# Nanobody substitutions against a DUF503 domain-containing protein

The surface covered by the nanobody combined β-strands, neighbouring loops and part of a helix on the target, a DUF503 domain-containing protein from Bacillota. Nothing here was measured: all structures and outcomes were computed.

Target sequence: MKHRLGLLSLELHFPLAHSLKDKRAIVKSLIAKIRGRFNVSVAEVGHQEVWQRARIVIAVVSGNALEVEKTFAAITNFVESALAEGTILDATEELF

Starting nanobody: EVQLVESGGGLVQAGGSLRLSCVASGITFSPFAVAWYRQPPGNERDWVATIGRGKALYADSVKGRFTVSRDNAKNTLYLQMNSLEPEDTATYYCWDFSNKIWGQGTLVTVSS

Modelled complex:
């Protein structure tokens, strides 16, 4: 195998969100920031109808598993710092 | 055998302080987020505070009075509660989001 596909799944918590509209705005902004900073594909995939939760999945392709892992670590740290009133509840990584 | 055990609750006068502990056994606390919730008598369980990877978030009602912290070496979550008010009376629970497990609760009663 001369390439690796990585998926990073982040479970997010927004305990101070006051509406579904507020949560959706936070998630859309976060996704845009991730896309602007990293060469990845990202989508919201869970909890779309829940005010205080979101699940996003990030996909990256590299010729190197270590580069995938470094990219996922950087994204995880970026997400935690970029969320003013939210945090990561869980993170899982898959390599193919 | 897997459990979270809260302690440190009790009766305290308004304006006083308490420090709650939650010890995980049979399991290690998630490296991501763990939280405190509370259930006032006759009410729903409410979020109090979450500590993640170097970040703490607080409900507006406790901000500035409560401090959440963790000691990963002791597998323990803490809640320092200062300037307690009668409205803080509740059973306090710890929660691990990744492992999806609640503690048994510790009762805090704040009297006037």
């Amino acid at each position: 195998m001369k390439h690796r596909l990585g998926l990073l799944s982040l479970e997010l918590h927004f305990p101070l969100a006051h509406s579904l509209k507020d949560k959706r705005a936070i998630v859309k902004s976060l996704i845009a920031k991730i896309r602007g900073r990293f060469n990845v594909s990202v989508a919201e995939v869970g909890h779309q109808e829940v005010w205080q939760r979101a699940r996003i999945v990030i996909a990256v392709v590299s010729g190197n598993a270590l580069e995938v892992e470094k990219t996922f670590a950087a994204i995880t740290n970026f997400v935690e710092s970029a969320l003013a009133e939210g945090t990561i509840l869980d993170a899982t990584e898959e390599l193919f | 055998e897997v459990q979270l055990v809260e302690s440190g609750g009790g009766l305290v006068q308004a304006g006083g302080s308490l420090r709650l502990s939650c010890v995980a056994s049979g399991i290690t606390f998630s490296p991501f987020a763990v939280a405190w919730y509370r259930q006032p008598p006759g009410n729903e369980r409410d979020w109090v505070a979450t500590i993640g990877r170097g970040k703490a978030l607080y409900a507006d009602s406790v901000k500035g009075r409560f401090t959440v912290s963790r000691d990963n070496a002791k597998n323990t979550l803490y809640l320092q509660m200062n300037s307690l008010e009668p409205e803080d009376t509740a059973t306090y629970y710890c929660w691990d989001f990744s492992n999806k497990i609640w503690g048994q609760g510790t009762l805090v009663t704040v009297s006037s």

Numbering was sequential along each chain and followed no antibody scheme. Each variant was made from, and compared with, the best design so far, called the parent. Substitutions always refer to the binder.

## 1. Positions 57 and 58

The first variant changed L to P at position 57 and Y to F at position 58, both in CDR2. L57 had rested against target P15, E85, G86 and T87, while Y58 grazed target L16.

Of the two designs, the parent was the better predicted binder. The variant could not be placed reliably. Proline may have distorted the backbone, although neither substitution was tested alone.

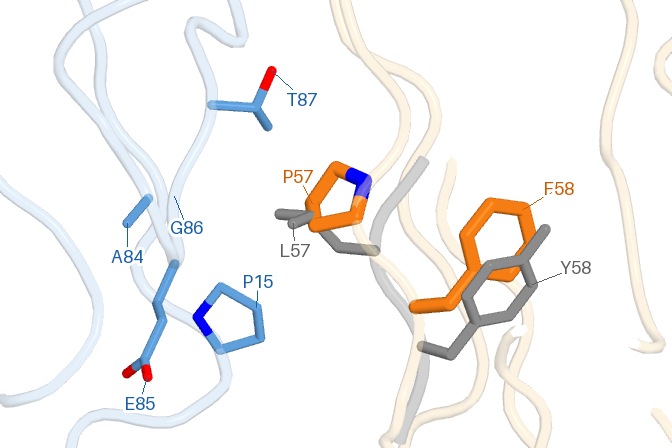
L to P at position 57 and Y to F at 58 near target P15 and A84–T87, with old side chains gray, new ones orange and target residues blue. Throughout, dashed lines are the polar contacts of just the one model drawn; the text counts only contacts that most of the models share.

## 2. Positions 57 and 98

This variant changed L to D at position 57 and S to K at position 98. L57 had covered target P15 and E85–T87, and S98 in CDR3 had hydrogen-bonded to target D90 and the L89 backbone.

Predicted binding was far looser, and no dependable pose emerged. Aspartate probably suited the spot between target P15 and E85 poorly, and lysine may have disrupted the serine's bonds.

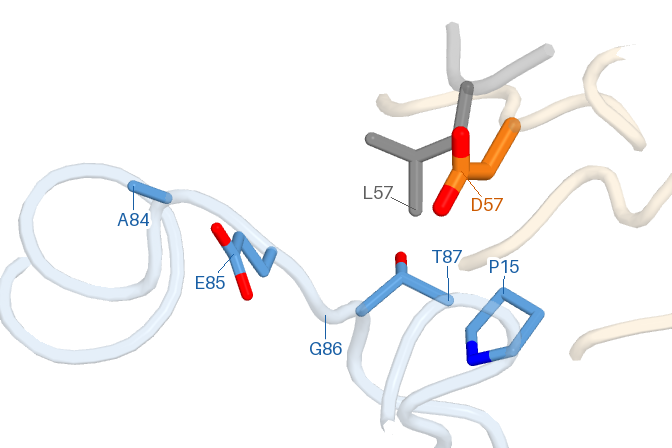
L to D at position 57, with target P15 and A84–T87.

## 3. Positions 32 and 57

The substitutions were F to R at position 32 and L to V at position 57. F32 in CDR1 had lain along target I88–A91, and L57 against target P15 and E85–T87.

The prediction was for worse binding. R32 found no lasting partner, and V57 reached only target P15 and G86. New bonds elsewhere, to target H13 and I88, came with losses that included the salt bridge from binder K55 to target E80. Reduced nonpolar coverage may have contributed.

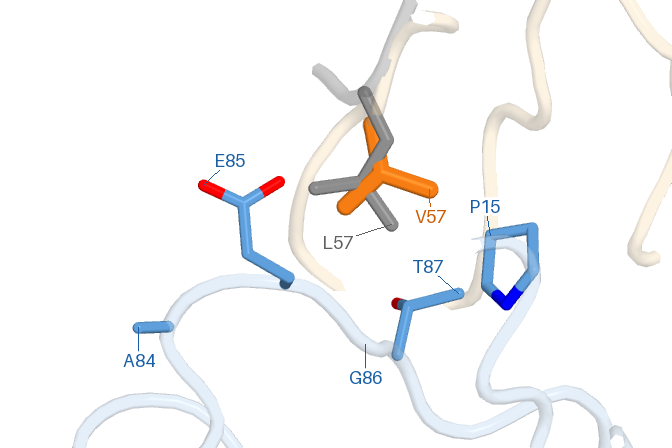
L to V at position 57, with target P15 and A84–T87.

## 4. Positions 30 and 50

This variant changed S to E at position 30 and T to V at position 50. S30 had brushed target L89, and T50 had brushed target H13 and T87.

It was predicted to grip the target far less firmly, and its placement was uncertain. Such light contacts did not explain so large a drop.

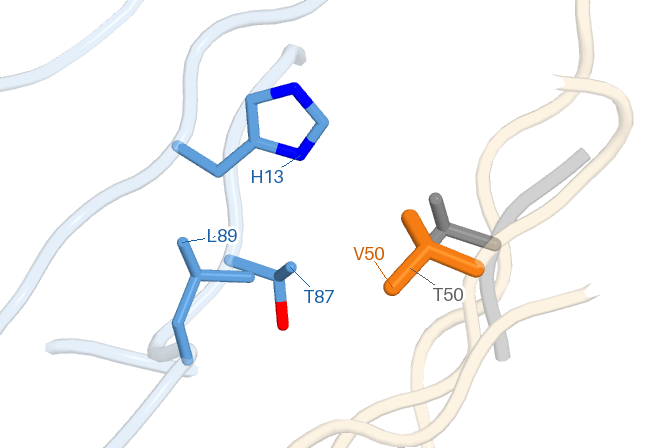
T to V at position 50, with target H13, T87 and L89.

## 5. Positions 55 and 57

Here K became Q at position 55 and L became V at position 57. K55 had formed a salt bridge with target E80 and hydrogen bonds to the backbone of target E80, L83 and G86. L57 had lain beside target P15 and E85–T87.

The parent was by far the better predicted binder, and the variant had no trustworthy pose. Backbone carbonyls at a helix end favor a positive charge, which glutamine could not supply, though valine may also have contributed.

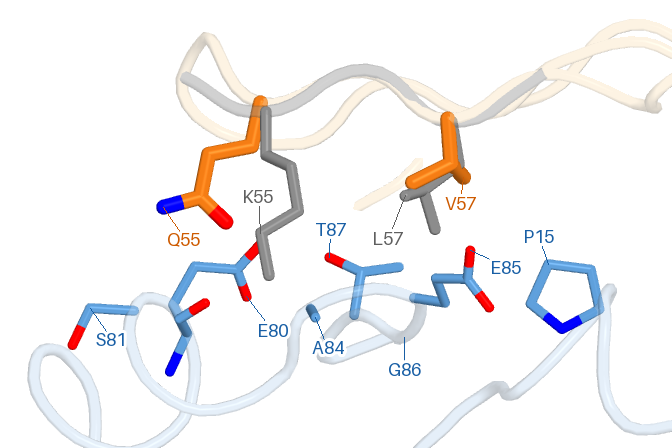
K to Q at position 55 and L to V at 57, laid onto the parent's pose near target P15, E80 and G86.

## 6. Positions 52 and 98

The substitutions were G to V at position 52 and S to T at position 98. G52 had just reached target T87, and S98 had hydrogen-bonded to target L89 and D90.

Modelled binding was much looser, with no well-defined complex. Both substitutions introduced branched side chains, and either may have crowded the target strand.

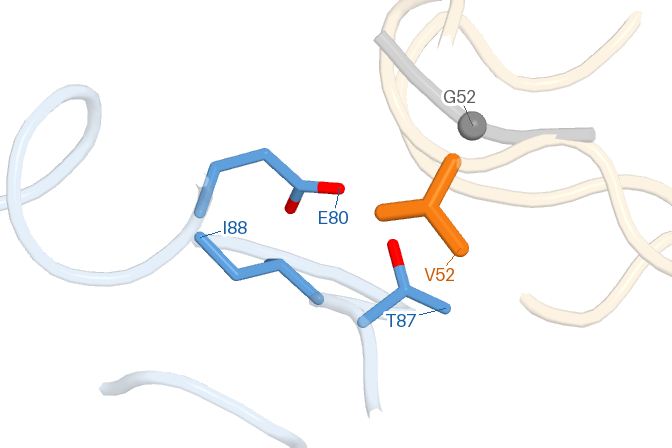
G to V at position 52, laid onto the parent's pose near target E80, T87 and I88.

## 7. Positions 32 and 97

This variant changed F to G at position 32 and F to Y at position 97. F32 had covered target I88–A91, and F97 had leaned on target H13 and L89.

The computed verdict was worse binding. G32 only skimmed target L89, and Y97 kept L89 but not H13. Binder A33 gained a backbone bond to L89 while binder S98 lost its bond there. The reduced aromatic contact was a plausible cause.

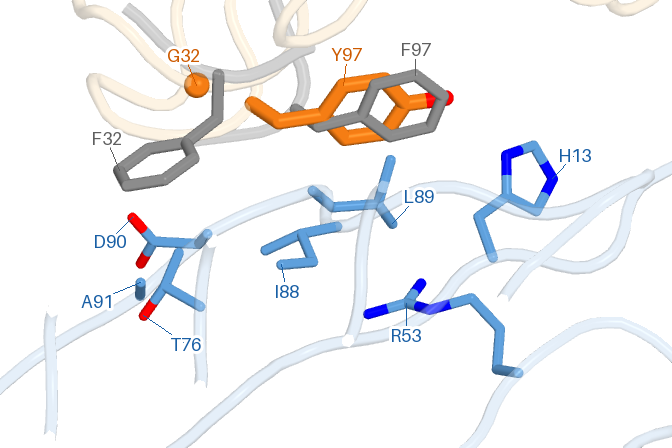
F to G at position 32 and F to Y at 97, with target H13 and I88–A91.

## 8. Positions 53 and 54

Here R became L at position 53 and G became K at position 54. Binder R53 had hydrogen-bonded to target N77, whereas G54 had no persistent contact.

The variant was predicted to grip more firmly and became the parent. Both new residues lay against target E80 and bonded to it through their backbones, and K54 also hydrogen-bonded to target S81. The pair probably fitted the acidic helix more closely while keeping a positive charge nearby.

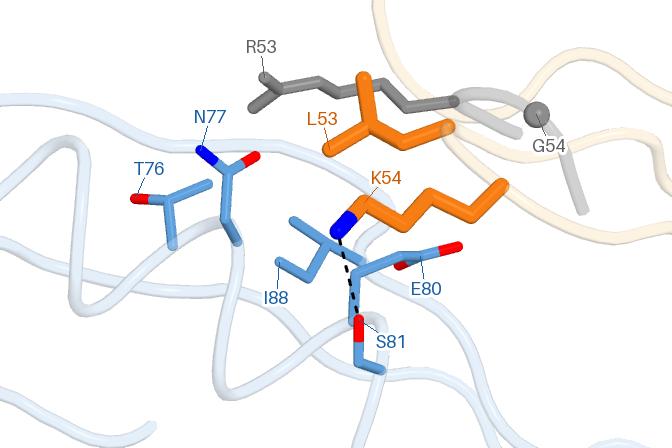
R to L at position 53 and G to K at 54, with target T76, N77, E80, S81 and I88.

## 9. Positions 55 and 57

This variant changed K to A at position 55 and L to F at position 57. K55 had held target E80 and the backbone of L83 and G86, and L57 had covered target P15 and E85–T87.

Of the two designs, the parent was predicted to bind far better. A55 made no stable contact, and binder K54 lost its backbone bond to E80. Since F57 retained target P15, G86 and T87, the missing lysine was the likelier cause.

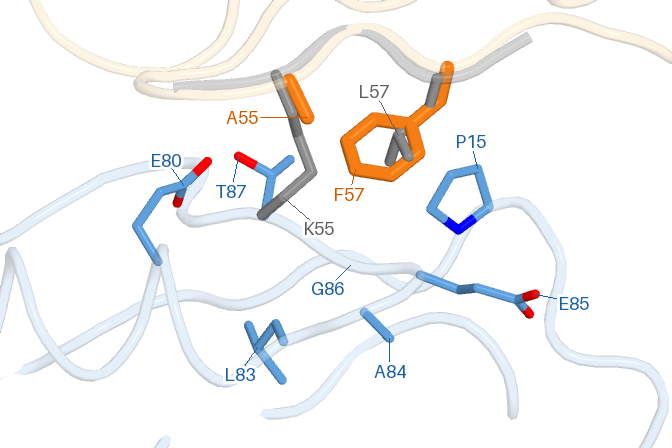
K to A at position 55 and L to F at 57, with target P15, E80 and L83–T87.

## 10. Positions 50 and 57

The substitutions were T to E at position 50 and L to S at position 57. T50 had grazed target T87, and L57 had rested on target P15 and E85–T87.

Predicted binding was looser. E50 hydrogen-bonded to target H13 and T87, but S57 scarcely reached P15 and T87, and binder K55 lost its salt bridge. The new polar bonds apparently did not offset these losses.

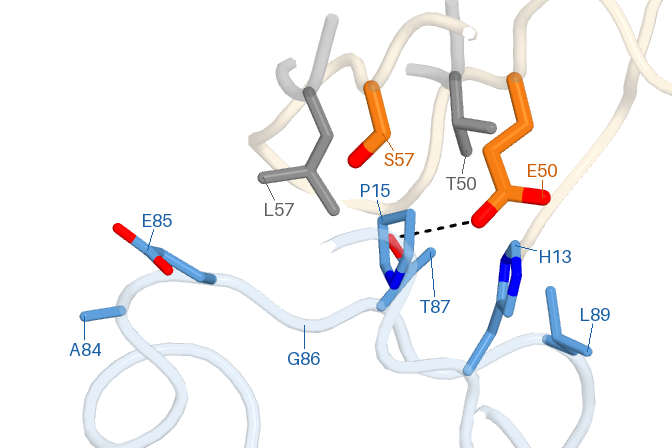
T to E at position 50 and L to S at 57, with target H13, P15, T87 and L89.

## 11. Positions 31 and 97

Here P became R at position 31 and F became I at position 97. P31 had no regular partner, while F97 had lain against target H13 and L89.

The prediction was for better binding, and this variant became the parent. R31 formed a salt bridge with target D90. I97 touched target E11, L89 and D90 and made a backbone hydrogen bond to target R53.

The binder also repositioned: its F32 left target I88–D90, its V34 met L89, and its T50 hydrogen-bonded to H13. The smaller residue at 97 may have permitted this arrangement, although the salt bridge could also have helped.

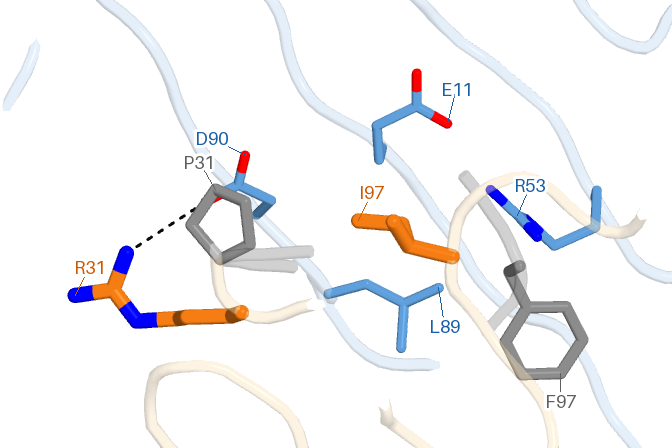
P to R at position 31 and F to I at 97, with the old binder laid onto the new pose near target E11, R53, L89 and D90.

## 12. Positions 53 and 99

This variant changed L to I at position 53 and N to D at position 99. L53 now lay along target I88–A91, sharing a backbone hydrogen bond with I88. N99 had brushed target V50 and R53.

The variant was expected to grip more firmly and was carried forward. I53 kept the backbone bond but touched only I88, D99 grazed target R53, and binder W95 gained contact with target L89. Isoleucine's preference for strand geometry, or aspartate's attraction to the arginine, might have accounted for the gain.

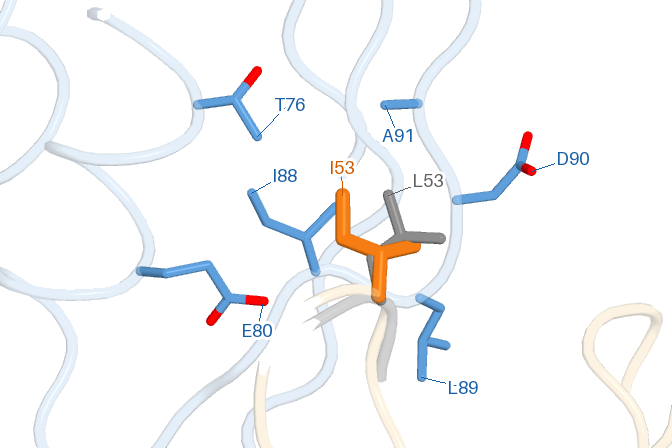
L to I at position 53, with target T76, E80 and I88–A91.

## 13. Positions 34 and 53

The substitutions were V to L at position 34 and I to L at position 53. V34 had touched target L89, and I53 had lain against target I88 and bonded to its backbone.

Neither design was the better predicted binder, so the parent was retained. L34 kept its contact, and L53 kept I88 while adding target D90 and A91. These similar aliphatic residues seemed interchangeable, unless their effects cancelled.

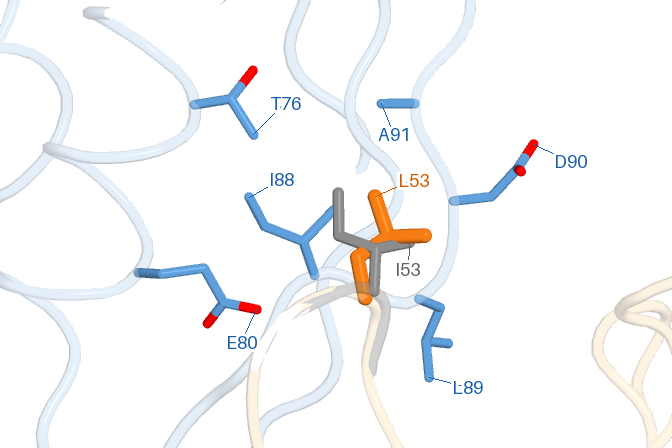
I to L at position 53, with target T76, E80 and I88–A91.

## 14. Positions 53 and 97

Here I became L at position 53 and I became R at position 97. I53 had engaged target I88, while I97 had touched target E11 and L89 and bonded through its backbone to target R53.

Modelled binding was looser. R97 gained a salt bridge with target D90 but lost E11. L53 made the same contacts as in variant 13, which pointed to the arginine, perhaps ill-suited to lying against target L89 and near target R53.

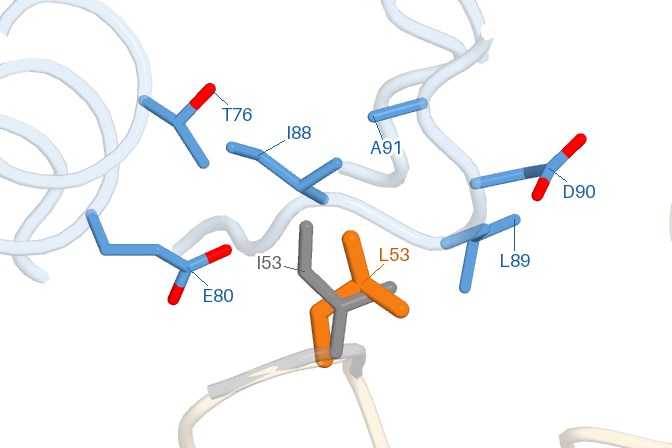
I to L at position 53, with target T76, E80 and I88–A91.

## 15. Positions 53 and 99

This variant changed I to F at position 53 and D to Y at position 99. I53 had sat against target I88, and D99 at the edge of target R53.

The computed verdict was far worse binding. F53 kept I88, reached target T76 and A91, and added a backbone bond to E80, while Y99 only grazed target R53. The broader contacts did not explain the decline; ring bulk or the lost negative charge might have.

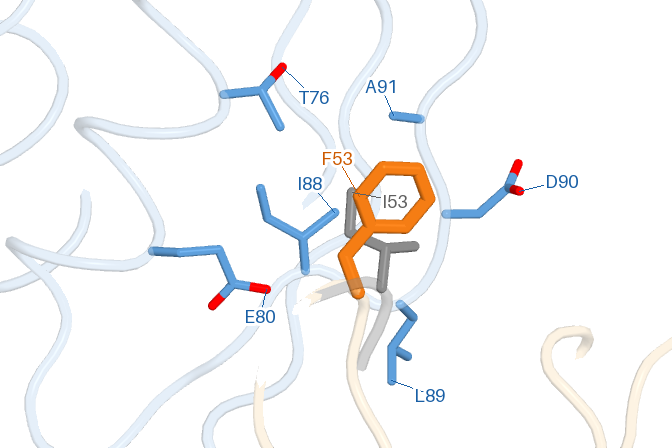
I to F at position 53, with target T76, E80 and I88–A91.

## 16. Positions 53 and 99

The substitutions were I to F at position 53 and D to S at position 99, again replacing the residues beside target I88 and target R53, respectively.

The variant was predicted to grip less firmly than the parent. Its contacts at both positions matched those of variant 15, so the milder decline suggested that position 99 tolerated serine better than tyrosine. The cost of F53 could not be separated from that of losing aspartate.

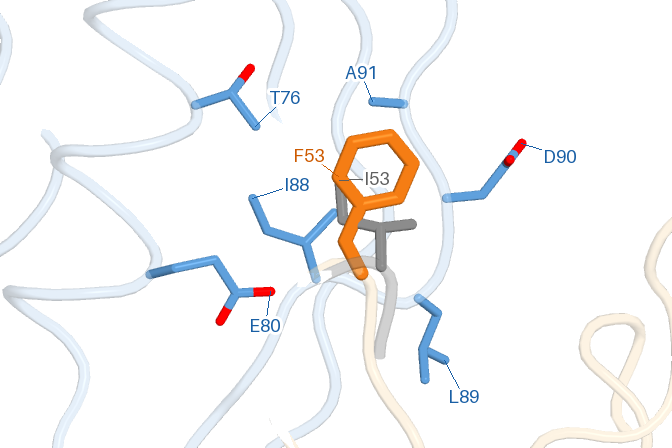
I to F at position 53, with target T76, E80 and I88–A91.

## 17. Positions 50 and 55

Here T became Y at position 50 and K became E at position 55. T50 had hydrogen-bonded to target H13, and K55 had engaged target E80, L83, G86 and T87.

The parent was much the better predicted binder, and the variant could not be positioned with confidence. Glutamate was probably repelled by E80 and the backbone carbonyls, and tyrosine may have crowded H13.

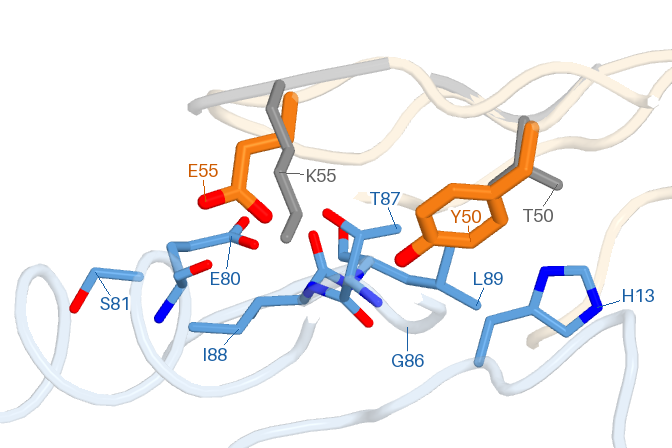
T to Y at position 50 and K to E at 55, laid onto the parent's pose near target H13, E80, G86 and T87.

## 18. Positions 53 and 97

This variant changed I to R at position 53 and I to F at position 97, restoring both starting residues. I53 had engaged target I88, and I97 target E11, R53 and L89.

Predicted binding was far looser. Binder R53 bonded to target N77 and formed a salt bridge with E80, while F97 returned to target H13 and L89. The binder moved, regaining contacts through its F32 and losing those of its V34 and T50. This suggested that the aliphatic pair had supported the parent's arrangement.

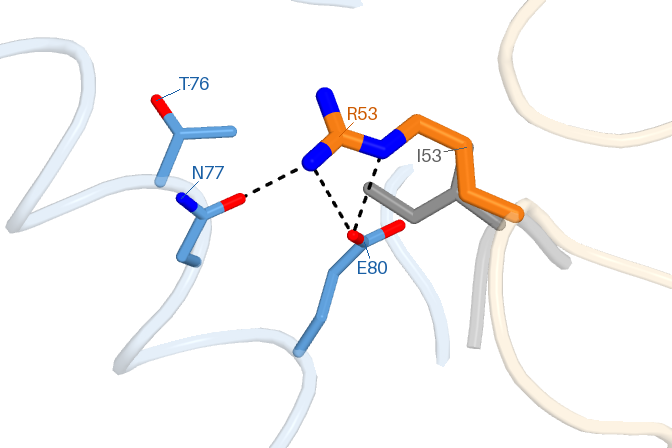
I to R at position 53, with the old binder laid onto the new pose near target T76, N77 and E80.

## 19. Positions 54 and 97

The substitutions were K to R at position 54 and I to F at position 97. K54 had lain against target T76 and E80 and hydrogen-bonded to N77. I97 had contacted target E11, R53 and L89.

The prediction was for worse binding. R54 kept N77 and E80 but lost T76. F97 touched target H13, R53 and L89, while binder W95 lost H13 and R53 and binder V34 lost L89. The ring may have displaced these neighbours, although its effect was not isolated.

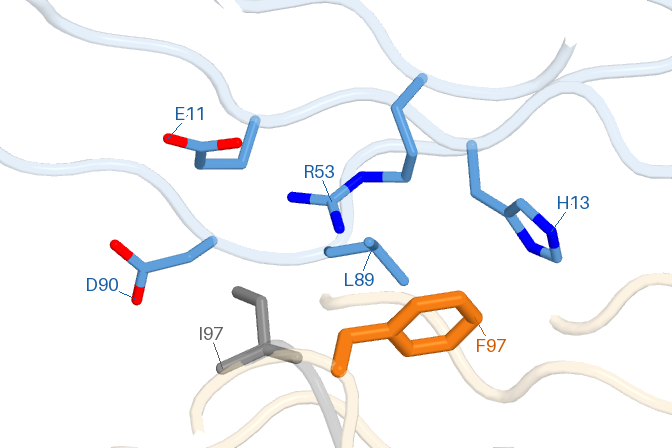
I to F at position 97, with target E11, H13, R53, L89 and D90.

## The final design and what the target favored

Variant 12 was the best overall, with a confidently modelled interface and far better predicted binding than the start. It carried P to R at position 31, R to I at 53, G to K at 54, F to I at 97 and N to D at 99.

Final sequence: EVQLVESGGGLVQAGGSLRLSCVASGITFSRFAVAWYRQPPGNERDWVATIGIKKALYADSVKGRFTVSRDNAKNTLYLQMNSLEPEDTATYYCWDISDKIWGQGTLVTVSS

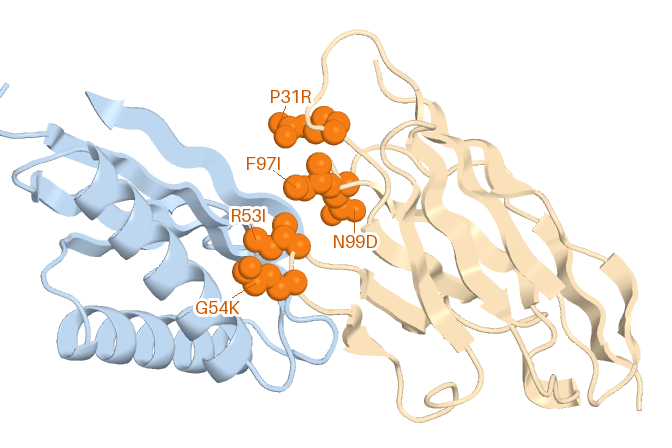
The final complex, with the target pale blue, the binder pale orange and side chains that differ from the start as orange spheres.

The predictions favored lysine at binder position 55, engaging target E80 and the adjacent backbone, and another lysine at 54 against the helix. They favored aliphatic side chains along the target strand: isoleucine or leucine at 53 beside I88, and isoleucine at 97, joined by binder V34 and W95 around L89. Binder L57 and framework W47 covered target P15, and binder T50 supplied a hydrogen bond to target H13. Binder R31 and D99 arrived in improved variants, but neither was among the final design's main contacts.

Every variant that replaced binder K55, L57 or T50 had poorer predicted binding, as did those that introduced an aromatic residue or arginine at 53 or 97. Because substitutions came in pairs, these were trends rather than isolated effects. Overall, the predictions favored keeping positive charge at the helix end and compact nonpolar residues on the strand, and avoiding extra bulk or salt bridges that came at the expense of that fit.